Interviewer: The target is the carrier domain of the non-reducing polyketide synthase VdtA from Byssochlamys spectabilis.

Target sequence: SGTLTEALRIICEQSGVPLAELTDDATFANIGVDSLLALTITSAFVEELDLDVDSSLFMDYPTVADLKRFFDKIN

Starting minibinder: NNFGPEELPEVIELLKIIYDMIDILIPLKFKLDKDDPEDRVKREAVLDVAKKTRSIIINNLTPETLKEAIIEIKEVLKLFQ

Predicted structure:
Amino acid sequence: SGTLTEALRIICEQSGVPLAELTDDATFANIGVDSLLALTITSAFVEELDLDVDSSLFMDYPTVADLKRFFDKIN
Amino acid sequence: NNFGPEELPEVIELLKIIYDMIDILIPLKFKLDKDDPEDRVKREAVLDVAKKTRSIIINNLTPETLKEAIIEIKEVLKLFQ
Repeated sequence: SGTLTEALRIICEQSGVPLAELTDDATFANIGVDSLLALTITSAFVEELDLDVDSSLFMDYPTVADLKRFFDKIN
Repeated sequence: NNFGPEELPEVIELLKIIYDMIDILIPLKFKLDKDDPEDRVKREAVLDVAKKTRSIIINNLTPETLKEAIIEIKEVLKLFQ
């Protein structure tokens, strides 16, 4: 299952957005990821997926395609 | 004690205060050692506060629940002093 699959599940779970709406051109700002949600999601990434990230992740990787490239680099 | 439409500017101001408090928590969370048991407790407390505060804002924002969220954030911040 790869770490990306689990990361997308966490995003869907916390944001309430279905996986189908996480298209490559979707932006996390439009999905509704504000600073509070970003903290929640990235904290779960740290704790559940053992990632070295913080809530600035979604500023650094503002689209789903960008995030997929991030996970490709650390794979 | 629920907010009406005429109280919207005050609700926005209170939400800004909550987000400012969360901005304080983010840098502190990043400095924590995830393998240290005491830092794990702090990290879990930050995550719990963030989830509860978001739930309150989305589902049940009242002066009472906002005050509770602020109090919980302040209690978590004491762990970092």

Designer: Every structure and binding outcome here is a computed prediction, not a measurement.

Interviewer: Binder A69, in helix 3, has no steady contact with the target. Does A69I strengthen predicted binding?

Designer: No, predicted binding stays about the same, so the starting design stands. I69 also stays clear of the target. Elsewhere, binder R43 loses its salt bridge to target E47, and binder K51 leaves target T40, at no apparent cost.

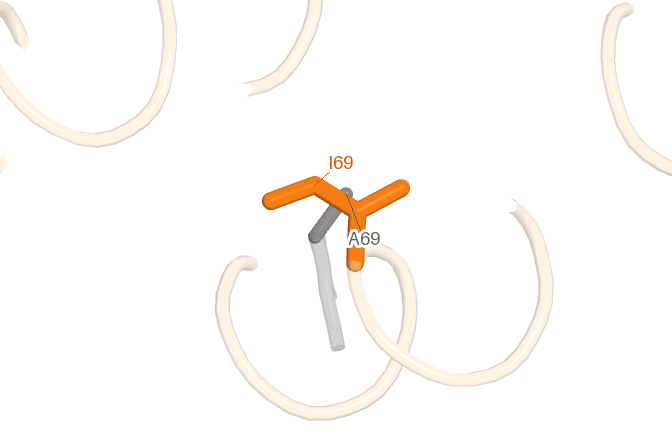
A69I, with the old side chain gray and the new one orange; target residues, blue in close-ups, are too distant to appear. These views use one predicted model apiece and draw its polar contacts as dashes; the text counts only contacts that most of the models share.

Interviewer: Binder T53, in helix 2, rests against target L36. Rate T53I as positive, negative or null for predicted affinity.

Designer: Negative, most likely. No reliable bound arrangement emerges. Isoleucine would seem to suit a leucine neighbor, but its extra bulk may not fit.

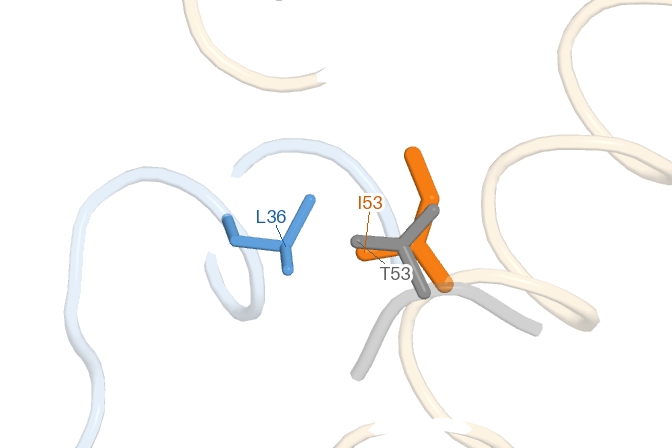
T53I beside target L36.

Interviewer: Binder D35 is a loop residue without a lasting target contact. With D35N, does the binder become less sticky?

Designer: Yes, it's predicted to be less sticky, and its placement becomes uncertain. A negative charge is gone, but the contacts don't explain the loss.

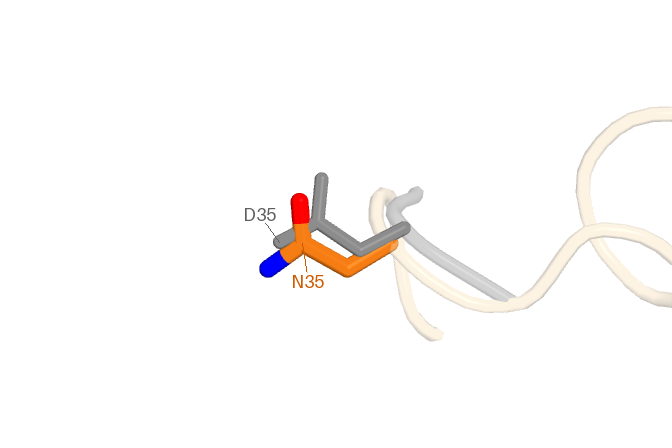
D35N laid onto the earlier design's pose, with no target residue near enough to draw.

Interviewer: Binder A50, in helix 2, touches target L39. Would A50G hurt how this binder sticks?

Designer: Yes, it's predicted to hurt, leaving no dependable model of the complex. Glycine removes the contacting methyl group and tends to loosen helices; either could matter.

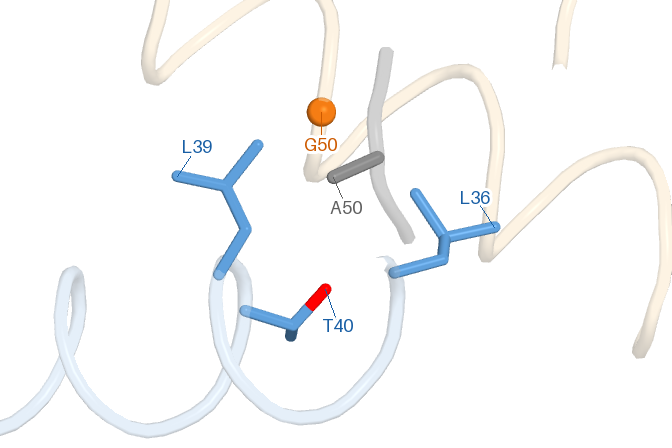
A50G with target L36, L39 and T40.

Interviewer: Binder K29, in helix 1, lies against target L39 and S43, and binder R54, in helix 2, against target L36 and L37. Tell me plainly whether K29V/R54M helps or harms.

Designer: It harms predicted binding badly, and the new contacts can't be trusted. Two long, positive side chains become shorter, neutral ones that may not reach their partners, but I can't divide the blame.

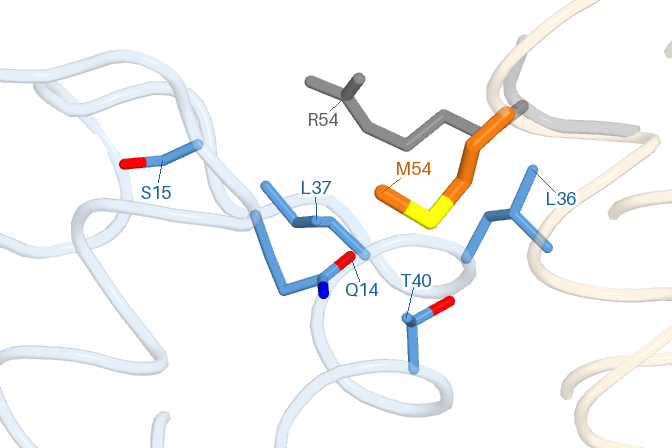
R54M laid onto the earlier pose, with target Q14, S15, L36, L37 and T40.

Interviewer: Binder R43, in helix 2, packs against target E47 and forms a salt bridge with it, while binder T62, in a loop, has no regular target partner. Does R43N/T62S strengthen binding?

Designer: Yes, it strengthens predicted binding and becomes the best design so far. Neither new residue holds a steady target contact, and binder K51 stops packing against target T40, so the contacts don't account for the gain. Neither substitution can take the credit alone.

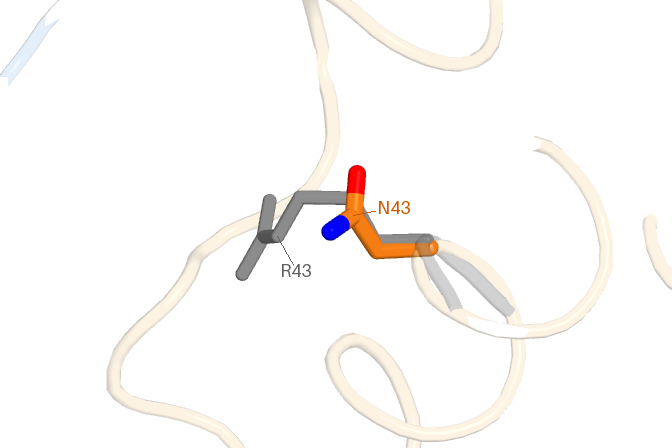
R43N, with the old binder laid onto the new pose and no target residue close enough to show.

Interviewer: In that design, binder D23 in helix 1 hydrogen-bonds to target S35, and binder K51 in helix 2 forms a salt bridge with target E47. How do you rate D23R/K51M?

Designer: Strongly negative for predicted affinity, with no clear docking position. Disrupting those polar pairings may be responsible, though their effects can't be separated.

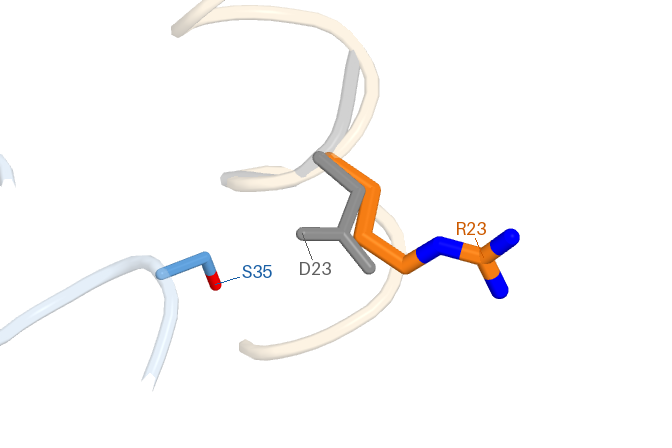
D23R overlaid on the earlier pose near target S35.

Interviewer: Binder F30, in helix 1, lies along target D54, S55 and S56. Does F30W make the binder less sticky?

Designer: Yes, far less sticky in the prediction. The mutant has no convincing placement; perhaps the larger ring can't be accommodated as this interface is arranged.

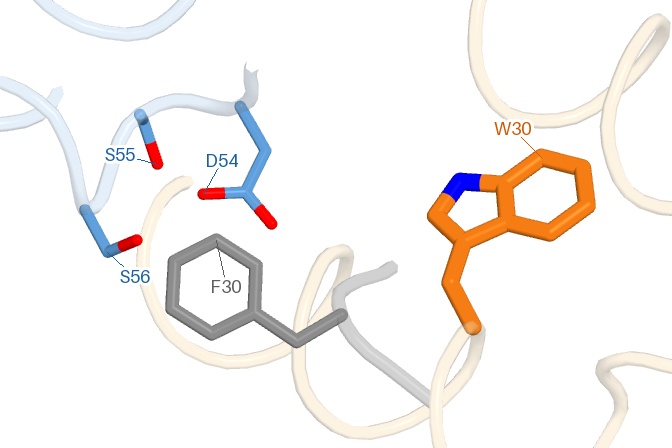
F30W overlaid on the earlier pose, with target D54, S55 and S56.

Interviewer: Would F30T, replacing the same ring beside target D54, S55 and S56, hurt?

Designer: Yes, it's predicted to hurt a great deal, and the bound geometry is uncertain. Threonine is probably too small to cover the surface that phenylalanine does.

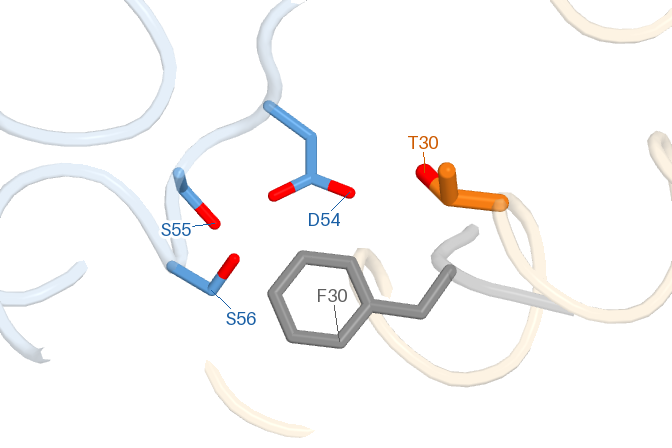
F30T overlaid on the earlier pose, with target D54, S55 and S56.

Interviewer: In the best design so far, binder K29 leans on target L39. Does K29F help or harm?

Designer: It helps predicted binding greatly and is carried forward with R43N/T62S. F29 packs against target L39 and S43. Binder F30 now reaches target L39 too, and binder R40 gains a salt bridge with target E47. A nonpolar ring plausibly covers that leucine better than flexible, charged lysine.

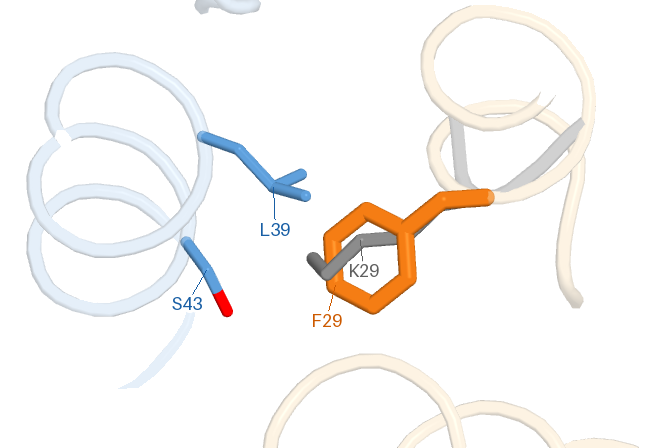
K29F with target L39 and S43, the old binder laid onto the new pose.

Interviewer: With binder F29 now against target L39 and S43, does F29H strengthen binding?

Designer: No, predicted binding gets much weaker, with no trustworthy pose. Histidine keeps a ring, but a smaller, more polar one that is probably a poor partner for leucine.

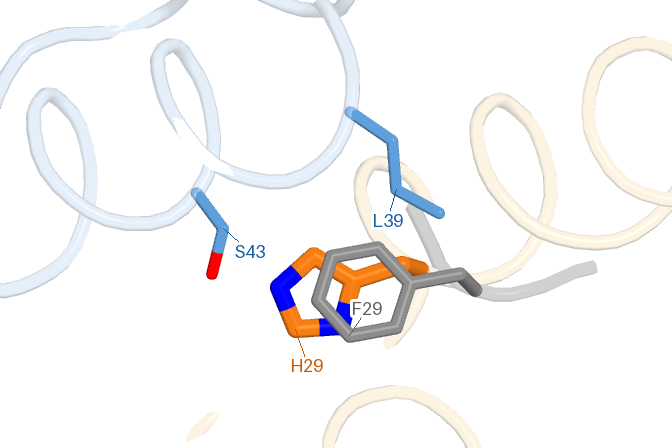
F29H placed on the earlier pose beside target L39 and S43.

Interviewer: Binder F30 now contacts target L39, T42 and D54. Is F30D positive, negative or null?

Designer: Negative for predicted affinity. D30 still touches target D54 and gains a hydrogen bond to target S55, but the two aspartates bring like charges together. Binder I26 also loses target L39, and binder F29 loses target S43. Repulsion and lost packing probably outweigh the new bond.

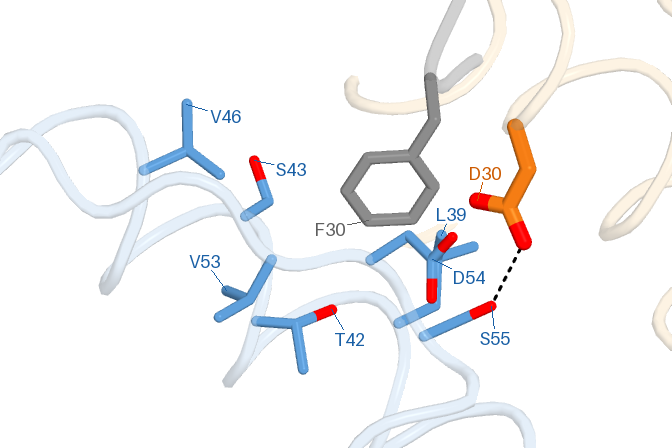
F30D among target residues including L39, T42, D54 and S55.

Interviewer: F30Y/A50L changes that same ring and binder A50, which only grazes target L36, L39 and T40. Does the binder become less sticky?

Designer: Yes, it's expected to be much less sticky, and where it sits is unclear. Leucine may crowd a tight space, or tyrosine's hydroxyl may be awkward to bury; this mutant can't tell us which.

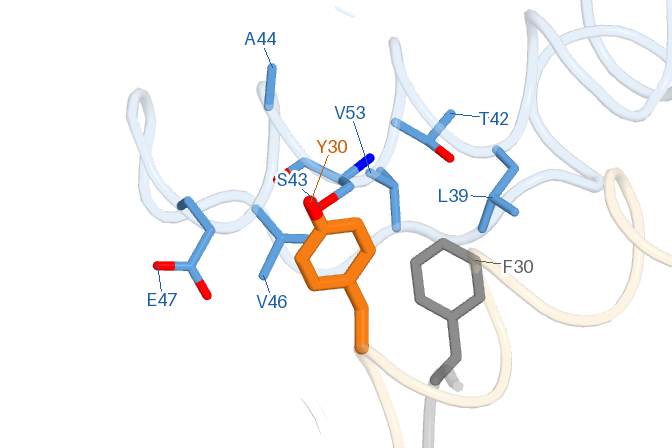
F30Y placed on the earlier pose, with target residues including L39, T42, S43 and V46.

Interviewer: Would F30M hurt, taking the ring away from target L39, T42 and D54?

Designer: Yes, it's predicted to hurt severely, with no reliable complex to inspect. Methionine is hydrophobic but flexible, which suggests that this site needs a flat, rigid shape as well.

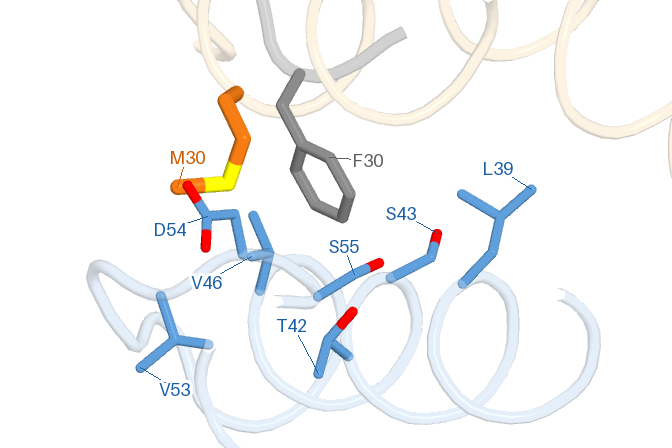
F30M placed on the earlier pose, with target residues including L39, T42, V46 and D54.

Interviewer: Binder F29 covers target L39 and S43, while binder N43 just brushes target E47. Tell me plainly whether F29M/N43K helps or harms.

Designer: It harms predicted binding greatly. M29 keeps target L39 but not S43, and K43 only skims target D54. Binder F30 trades target L39 for S56, binder T53 leaves target L36, and the salt bridge to target E47 passes from binder R40 to K51. Binder A50 gains packing against target L39. The binder seems to shift into a poorer fit, and either substitution could be the cause.

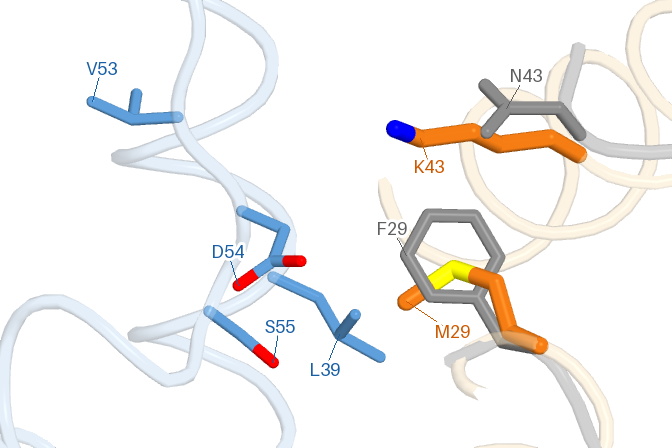
F29M/N43K with target L39, V53, D54 and S55, the old binder laid onto the new pose.

Interviewer: With binder F29 in place, and binder F30 against target L39, T42 and D54, does F30W strengthen binding?

Designer: Yes, it strengthens predicted binding and is kept. W30 retains those partners, extends to target V46 and S55, and hydrogen-bonds to S55. Binder K51 regains target T40, although binder D23 loses its hydrogen bond to target S35 and binder R54 leaves target L36.

The same substitution is strongly unfavorable with lysine at binder position 29, the only difference between the two backgrounds. F29 probably seats the helix so that tryptophan's broad ring has room to fit.

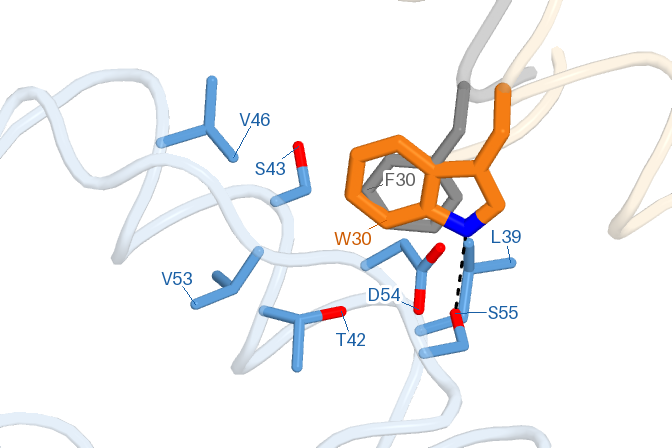
F30W among target L39, T42, S43, V46, V53, D54 and S55.

Interviewer: Which design comes out best overall?

Designer: The one carrying K29F/F30W/R43N/T62S. It is predicted to bind far better than the start, with a confidently modelled interface.

Final sequence: NNFGPEELPEVIELLKIIYDMIDILIPLFWKLDKDDPEDRVKNEAVLDVAKKTRSIIINNLSPETLKEAIIEIKEVLKLFQ

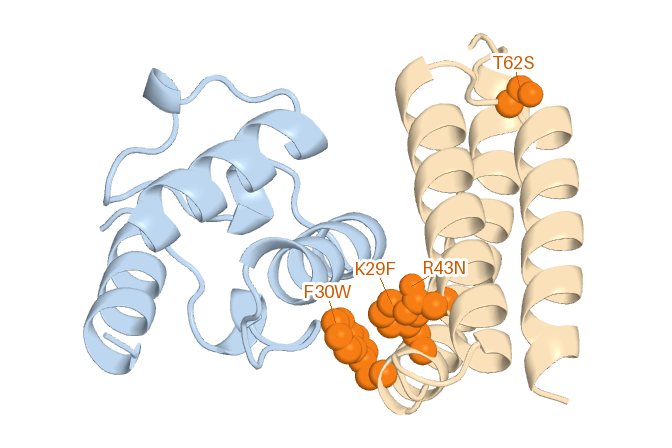
The whole final complex, with the target pale blue, the binder pale orange and the side chains that differ from the start as orange spheres.

Interviewer: What does this target want from a binder?

Designer: The predictions favor nonpolar cover for target L36 and L39, with polar contacts around it. Binder Y19, I22 and T53 meet target L36, while binder I26, F29 and W30 gather on target L39. Binder L47 and K51 rest on target T40. Among the polar contacts, binder Y19 hydrogen-bonds to target D34, binder R40 pairs with target E47, and binder R54 hydrogen-bonds to the backbone of target Q14.

The clearest preferences are phenylalanine at binder position 29 and phenylalanine or tryptophan at 30, with tryptophan favored only once F29 is present. Alanine is preferred to glycine at binder position 50, threonine to isoleucine at 53, and aspartate to asparagine at 35. The predictions disfavor histidine at 29 and small or flexible side chains at 30, as well as a negative charge there beside target D54. They also suggest judging these two neighbors together, since the residue at one changes what suits the other.